# Fitting a minibinder to a Spiroplasma ribonuclease

This site on a Spiroplasma ribonuclease mixes nonpolar and aromatic side chains with lysines, an aspartate and exposed loop backbone. A binder must cover the greasy surface without stranding polar groups away from water. All structures and binding changes here are computed, not measured.

Target sequence: MDKANIFLDEKILIGTDEVGVGDFFGPLVVVACRVNIDDFVDKKILAQINDSKQLSDSKIYNIFEAIKEQVKYSVVIIENEKYNKIYDQVQNSHILKALGHNKALINLISNNPDFKNDKIVIDEFVNSKKYFSYLEKIKEPYIFQNITFCQKAESKYLAVACASIIARWHFLEKIKELETELKITLPLGASNDVKTLVRQYKKIHPDKAKTFIKMHFKDS

Starting binder: MRRRELLENNPELAEALKKVETAISVFMFWAREKFGAGSSSVSFSQLGIEVNASNEEEFERLFRRLRRKVKRLRRRGVSPKAIVEIFNKFLESQ

The two are predicted to dock like this:
């Protein structure tokens, strides 16, 4: 009985993950990624994906370039202004995450109907009962059932690891776009240095701040 | 010593200089808001400049001017932390 072959025997999997929930600046990004392991020709990149916990930004860019044509994925980007408007209504960022995961799955499967019976794994951010109740609360028109919720799923499932990498790539690209458009610096994370910068931007232009800052984070 | 080698060998200096770049960026964000609303010139006396801009070319010119002033302060031995404080005190007064 070989436990490593259980993951190889599940050759086809849909995984979802989100990026940006811990960052003051930039959007919430959620990716649904379908992987067929037989589509990967570069064993070296699979090893790098499997060791994904602390990938540098440069590694994210390299891996994304290597995999983007070898998987099918959908990207949901909840940009800051929309994020803030929804948050004002629901007062719960987990509802925004649930929305993003469900919409990424809808988009992926709508565009690829053959995937509708593939196994789905979500990187767990709330238990399944809460996940479904959040989607019902916001009256999502369709909610995928038969979902496996797994903690630290990006270390266990290649499809979730790929979703995480693709989400990070898109998040970093959106940050670059905002920095270029606004001609300002948007460091990642929520450190005290970032909080100081957030307070300065909010003081200078409170309405424009809503277009690049997640406003509900505590900045003091 | 080349700038890149100095920064690779002194991560504390690299971080301090990054904070200077951020301070300039915050100032430019303020300037775009201030002069986008049609304000008159503002004196930034600590750097000896009068600040006004009415289009993107003039904002880019202002940015380059600020970087030159910062480079001159660095050559005179002004620390990165002191430079950040110059910008922060100006913005606090606005």
């Amino acid at each position: 009985m070989d436990k490593a072959n259980i993951f190889l025997d599940e050759k086809i999997l849909i995984g979802t993950d989100e990026v940006g929930v811990g960052d003051f600046f930039g959007p919430l990004v959620v990716v649904a990624c379908r992987v067929n392991i037989d589509d990967f020709v570069d064993k070296k990149i699979l090893a790098q994906i499997n060791d994904s916990k602390q990938l540098s930004d440069s590694k994210i860019y390299n891996i994304f370039e290597a995999i983007k044509e070898q998987v099918k994925y959908s990207v949901v980007i909840i940009e800051n202004e929309k994020y803030n408007k929804i948050y004002d209504q629901v007062q719960n960022s987990h509802i925004l995450k649930a929305l993003g995961h469900n919409k990424a799955l809808i988009n992926l499967i709508s565009n690829n109907p053959d995937f509708k019976n593939d196994k789905i794994v979500i990187d767990e951010f709330v238990n399944s009962k809460k996940y479904f109740s959040y989607l019902e609360k916001i009256k999502e028109p369709y909610i995928f059932q038969n979902i496996t919720f797994c903690q630290k799923a990006e270390s266990k499932y290649l499809a979730v690891a790929c979703a995480s990498i693709i989400a990070r790539w898109h998040f970093l690209e959106k940050i670059k776009e905002l920095e270029t458009e606004l001609k300002i610096t948007l460091p990642l994370g929520a450190s005290n240095d970032v909080k100081t910068l957030v307070r300065q931007y909010k003081k200078i232009h409170p309405d424009k701040a809503k277009t690049f800052i997640k406003m509900h984070f505590k900045d003091s | 010593m080349r700038r890149r080698e100095l920064l690779e060998n002194n991560p504390e200096l690299a971080e301090a200089l990054k904070k200077v770049e951020t301070a300039i960026s915050v100032f430019m964000f303020w300037a775009r808001e201030k002069f986008g609303a049609g304000s008159s010139s503002v004196s930034f006396s600590q750097l000896g400049i009068e600040v006004n801009a009415s289009n993107e070319e003039e904002f880019e010119r202002l940015f380059r001017r600020l970087r030159r002033k910062v480079k001159r302060l660095r050559r005179r031995g002004v620390s990165p932390k002191a430079i950040v404080e110059i910008f922060n005190k100006f913005l606090e007064s606005q």

Every substitution is made in the running best, initially this 94-residue binder. Residues numbered above 94 belong to the target.

## Lys19→Gln + Val26→Asn + Glu56→Arg + Glu92→Gln

Problem: Where does this variant stand against the running best?

Solution: Far behind in predicted binding, with no reliable pose. The substitutions remove salt bridges to target Asp193 and Lys183 and put an amide where Val26 meets Gln200 and Tyr201. Any of these could matter; Glu92 only grazes Lys203.

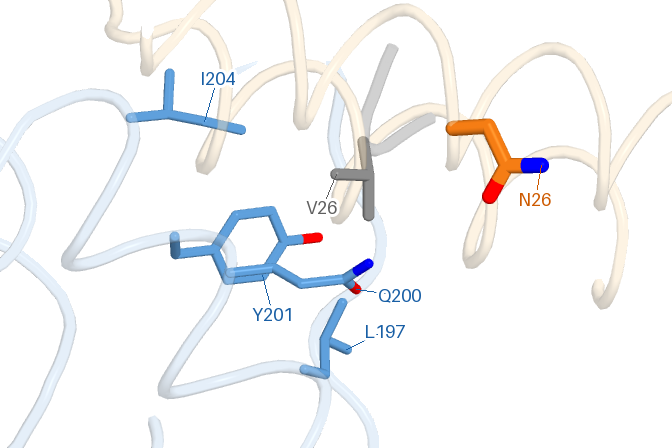
Val26→Asn is overlaid on the earlier pose, old side chain gray, new orange, and target residues including Gln200 and Tyr201 blue. Throughout, dashed lines are the polar contacts of just the one model drawn; the text follows the consensus of the predictions, so the two can differ.

## Val26→Gln + Phe29→Tyr + Glu33→Met + Glu56→Tyr

Problem: Would these substitutions strengthen binding?

Solution: No, predicted binding weakens greatly, and docking becomes uncertain. Phe29 nestles among target Ile184, Tyr201, Ile204, His205, Lys208 and Phe212, where a hydroxyl may fit poorly. Glu33's hydrogen bond to His205 and Glu56's salt bridge are also forfeited, and position 26 turns polar.

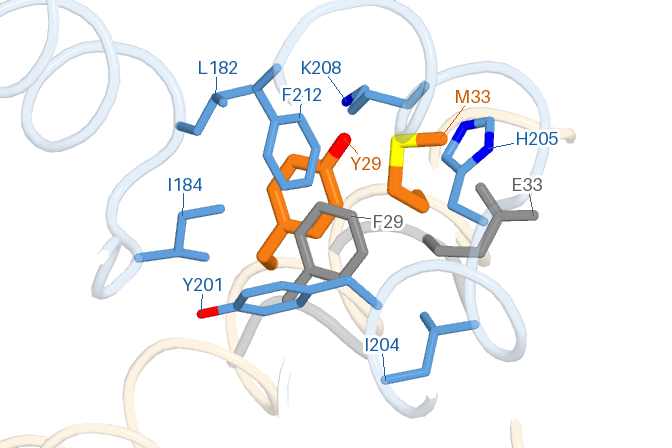
Phe29→Tyr + Glu33→Met is overlaid near target Ile204 and His205.

## Thr22→Val + Phe29→Met + Arg32→Tyr + Glu56→Asn

Problem: In which direction does this variant push binding?

Solution: Sharply downward in the model, leaving no dependable pose. Thr22 ordinarily rests against target Leu197, and Arg32 and Glu56 against Lys183. Flexible methionine may replace Phe29's flat ring poorly, but the effects cannot be separated.

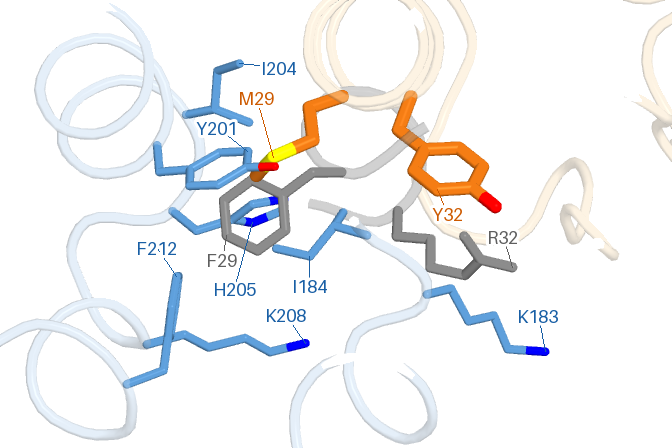
Phe29→Met + Arg32→Tyr appears with target Lys183, Ile184 and Tyr201.

## Phe29→Gln + Trp30→Phe + Arg32→Glu + Glu33→Leu

Problem: Suppose these substitutions are introduced. What happens to binding?

Solution: It is predicted to weaken greatly, with no clear placement. Phe29, Trp30 and Glu33 all touch target Ile204, so its cover changes wholesale, while the charge beside Lys183 reverses. Polar glutamine plausibly suits Phe29's pocket badly.

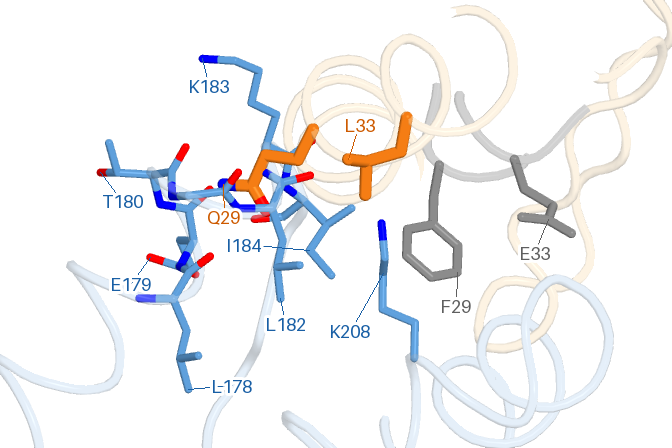
Phe29→Gln + Glu33→Leu is overlaid near target Leu182, Lys183 and Ile184.

## Phe63→Arg

Problem: Up, down or flat: how does binding respond?

Solution: About flat, the model predicts. Phe63 has no lasting target contact, whereas arginine hydrogen-bonds to Lys183's backbone. That bond may merely replace one to water. The starting design remains the running best.

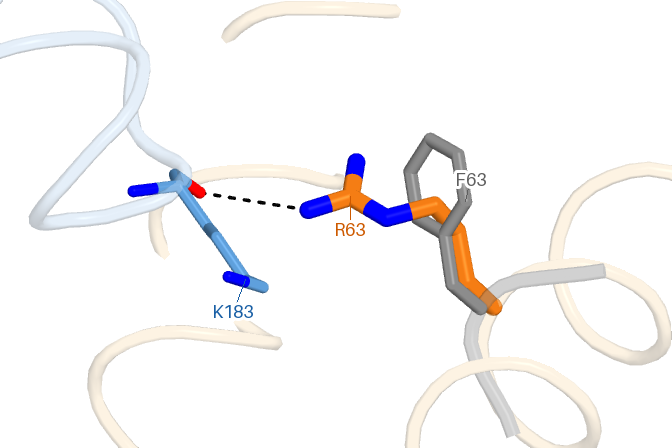
Phe63→Arg appears with target Lys183.

## Val26→Ala

Problem: Where does Val26→Ala stand relative to the running best?

Solution: Ahead in predicted binding, and it is carried forward. Valine presses against target Gln200 and Tyr201; alanine only brushes them, Leu197 and Ile204. Less bulk may let the helix settle: binder Lys19, Thr22 and Leu91 gain packing, and Glu15 no longer sits near like-charged Asp193. Glu33's hydrogen bond and Glu56's packing are lost.

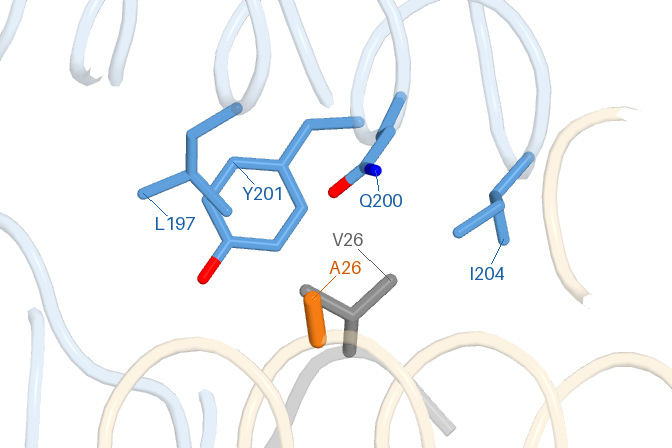
Val26→Ala appears with target Gln200 and Tyr201.

## Arg32→Glu

Problem: Would the binder hold more tightly with Arg32→Glu?

Solution: No, modelled binding is far weaker, without a trustworthy pose. Arg32 lies against target Lys183, so an opposite charge looks attractive. The result suggests that arginine's long reach and packing matter more.

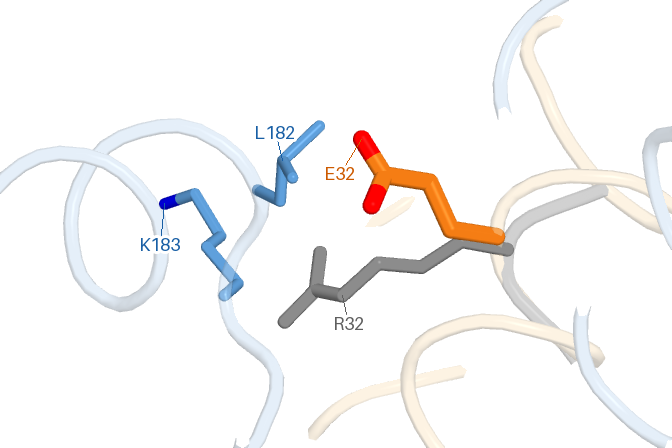
Arg32→Glu is overlaid near target Leu182 and Lys183.

## Phe29→Ile

Problem: Which way does Phe29→Ile move binding?

Solution: Steeply downward, by prediction, and no convincing complex forms. Phenylalanine spans the pocket between target Ile184, Tyr201 and His205. Shorter, branched isoleucine is also greasy, so the ring's shape probably matters beyond hydrophobicity.

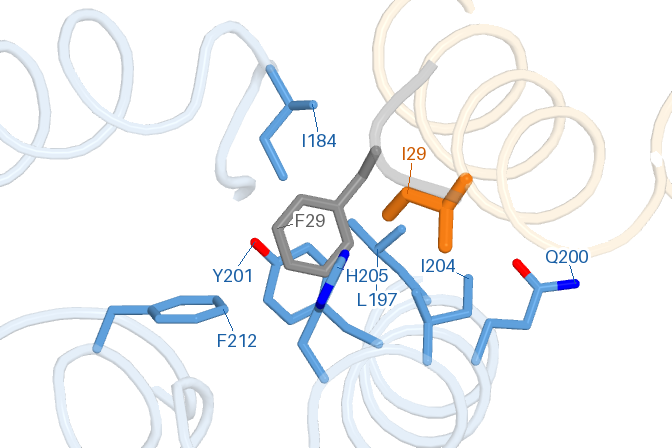
Phe29→Ile appears with target Ile184, Tyr201 and His205.

## Thr22→Val + Ser25→Glu + Phe29→Leu + Leu91→Phe

Problem: If these substitutions are made, what becomes of binding?

Solution: It is expected to fall greatly, and the pose is unresolved. Besides losing Phe29's ring, the binder loses Ser25's hydroxyl, which hydrogen-bonds to target Thr185. Altered packing at positions 22 and 91 may contribute.

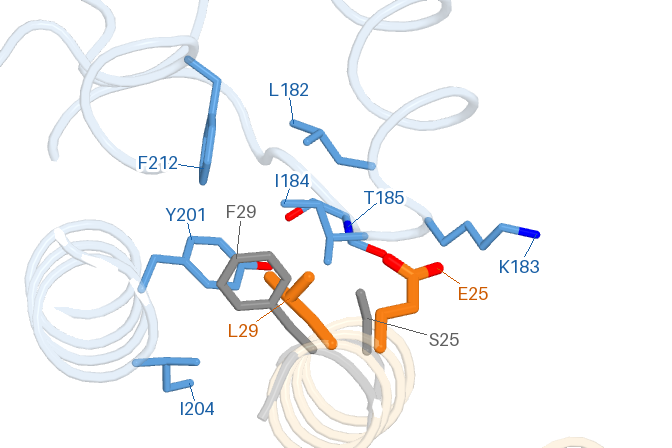
Ser25→Glu + Phe29→Leu is overlaid near target Ile184, Thr185 and Tyr201.

## Trp30→Gln

Problem: Does binding go up, go down or stay flat?

Solution: Far down in the prediction, with placement uncertain. Tryptophan covers target Ile204 with a broad, largely nonpolar face that glutamine probably cannot supply.

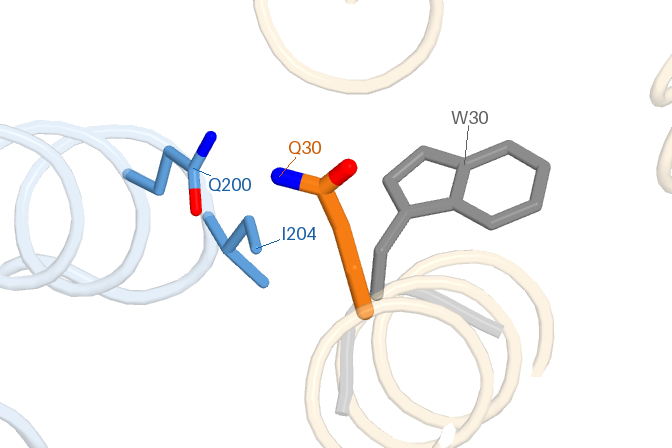
Trp30→Gln is overlaid near target Gln200 and Ile204.

## Thr22→His + Glu92→Asp

Problem: How does this variant compare with the running best?

Solution: Its predicted binding is better, so both substitutions are kept. His22 retains threonine's contact with target Leu197 and trades Thr185 for Pro187, perhaps offering a broader packing surface. Asp92 only grazes Lys203, where Glu92 makes a backbone hydrogen bond, while binder Ser25 gains a hydrogen bond to Tyr201. Neither substitution can be credited alone.

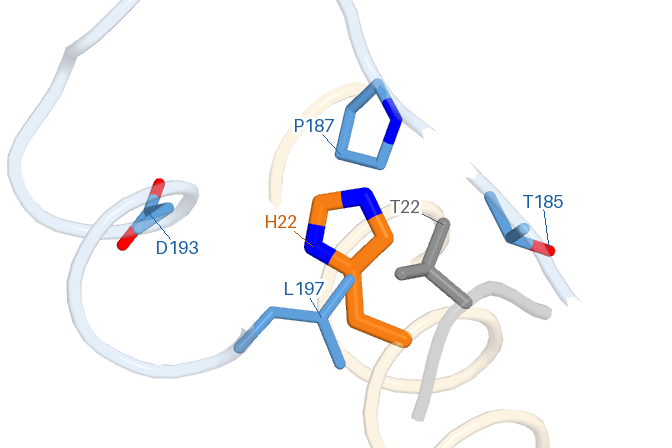
Thr22→His appears with target Pro187 and Leu197.

## Ser25→Gln + Phe29→Ile

Problem: Would this pair make binding stronger?

Solution: No, computed binding drops steeply, without a settled pose. Phe29→Ile does this by itself, so any cost of disturbing Ser25's hydrogen bonds to target Thr185 and Tyr201 stays hidden.

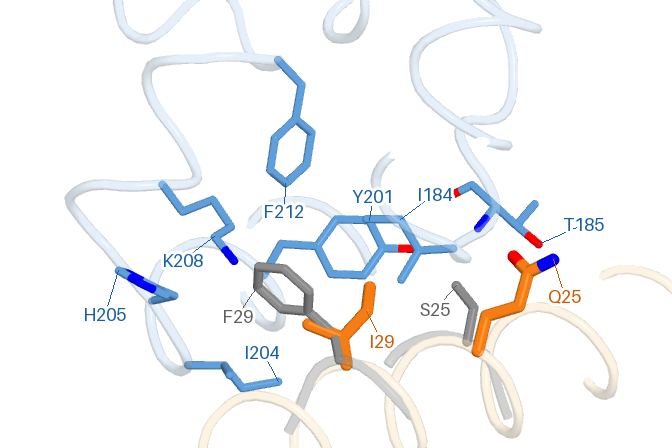
Ser25→Gln + Phe29→Ile is overlaid near target Thr185 and Tyr201.

## Lys19→Leu + Glu33→Lys + Glu56→Ala + Leu91→Arg

Problem: In which direction does binding shift?

Solution: Far downward in the model, which finds no reliable arrangement. Leucine cannot keep Lys19's salt bridge to target Asp193, and position 33 reverses charge beside Ile204 and His205. Glu56 and Leu91 make only glancing contacts, but the added positive charge may repel the target's lysines.

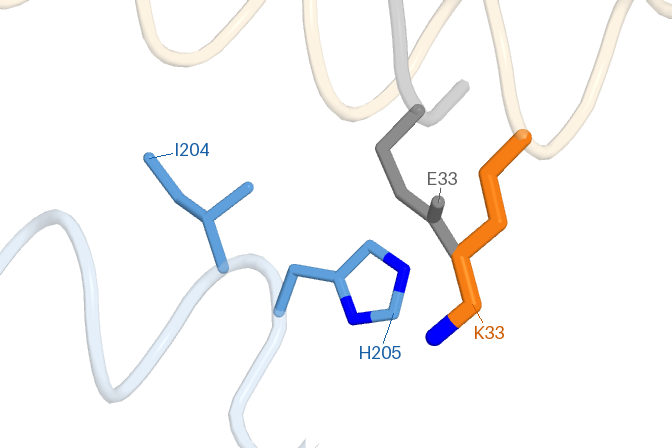
Glu33→Lys is overlaid near target Ile204 and His205.

## Ala26→Thr

Problem: Suppose threonine replaces Ala26. What happens to binding?

Solution: It is predicted to weaken greatly, although the binder still docks. Alanine contacts target Gln200, and threonine adds Tyr201, so lost contact is no explanation. Its branch may crowd the interface, or its hydroxyl may be buried without a partner.

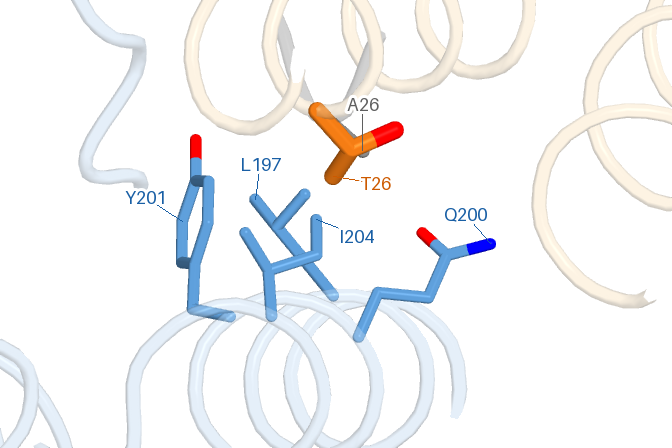
Ala26→Thr appears with target Gln200 and Tyr201.

## Glu21→Asp + Ala23→Lys + Phe35→Ile + Leu62→Ala

Problem: Up, down or flat for this variant?

Solution: Up in predicted binding, and all four substitutions are carried forward. None of the old residues touches the target steadily. Lys23 now lies along Leu197 and hydrogen-bonds to Gln200, plausibly using both its hydrocarbon stem and its charged tip. Asp21 skims Thr185, and Ile35 and Ala62 make no lasting contact, but no single cause is isolated.

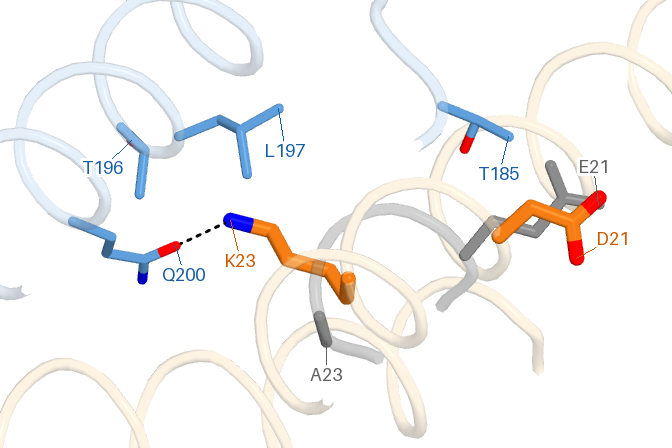
Glu21→Asp + Ala23→Lys appears with target Thr185, Leu197 and Gln200.

## Asp21→Glu + Ala26→Pro + Phe29→Ile + Glu33→Asp

Problem: Where does this variant rank against the running best?

Solution: Far behind in modelled binding, with no credible pose. Phe29→Ile may suffice to explain this. Proline could also distort the helix facing target Tyr201, and shorter Asp33 may miss Ile204 and His205.

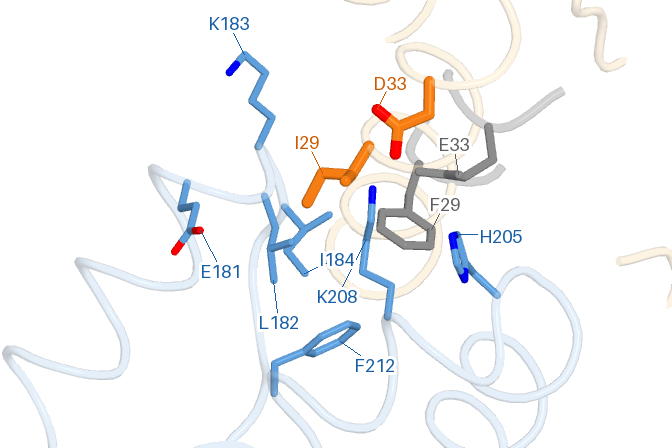
Phe29→Ile + Glu33→Asp is overlaid near target Ile184 and His205.

## Glu56→Lys + Leu91→Ile

Problem: Would binding strengthen with this pair?

Solution: No, it is predicted to weaken, so the running best stands. Ile91 keeps leucine's contact with target Gln200, but Lys56 loses glutamate's contact with Lys183. Repulsion between the lysines is plausible, though not tested alone.

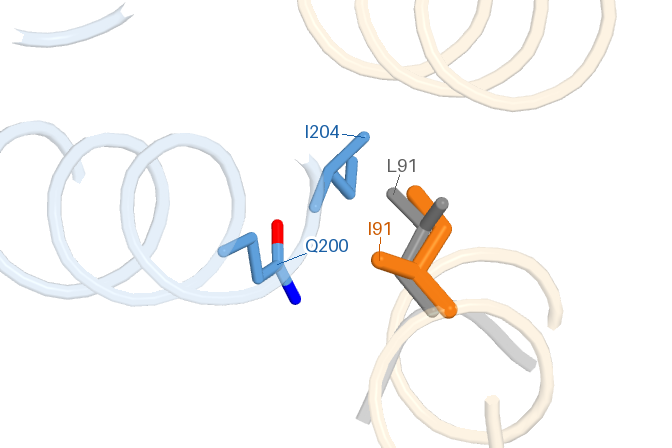
Leu91→Ile appears with target Gln200 and Ile204.

## What this target wants from a binder

The overall best carries Glu21→Asp + Thr22→His + Ala23→Lys + Val26→Ala + Phe35→Ile + Leu62→Ala + Glu92→Asp. Its interface is confidently modelled, and its predicted binding is far better than the starting design's.

Final binder: MRRRELLENNPELAEALKKVDHKISAFMFWAREKIGAGSSSVSFSQLGIEVNASNEEEFERAFRRLRRKVKRLRRRGVSPKAIVEIFNKFLDSQ

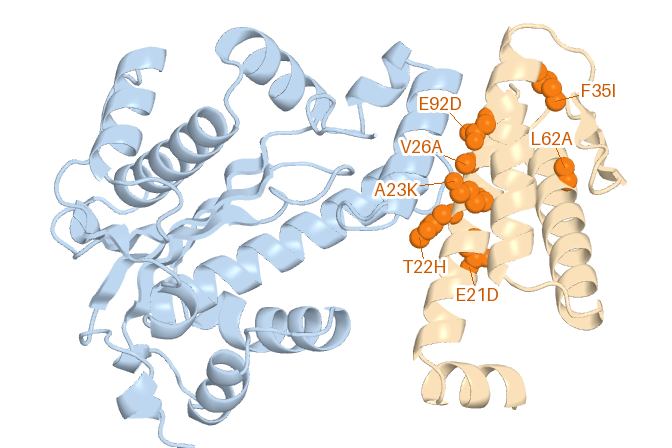
The final complex shows the target in pale blue, the binder in pale orange and substituted side chains as orange spheres.

The predictions favor an interface carried by the binder's second helix: phenylalanine at 29 in the pocket around target Ile184 and Tyr201, tryptophan at 30 over Ile204, long arginine at 32 along Lys183, and small, nonpolar alanine at 26.

Support for the surrounding positions is less direct. His22 covers the target loop at Pro187, Lys23 reaches Leu197 and Gln200, Ser25 hydrogen-bonds to Thr185, and Lys19 pairs with Asp193. From other helices, Glu56 meets Lys183, while Asn88, Leu91 and Asp92 gather around Gln200.

The predictions disfavor replacing Phe29, or placing glutamine at 30, glutamate at 32, or a larger or polar residue at 26. More tentatively, they argue against positive charge at 33 or 56.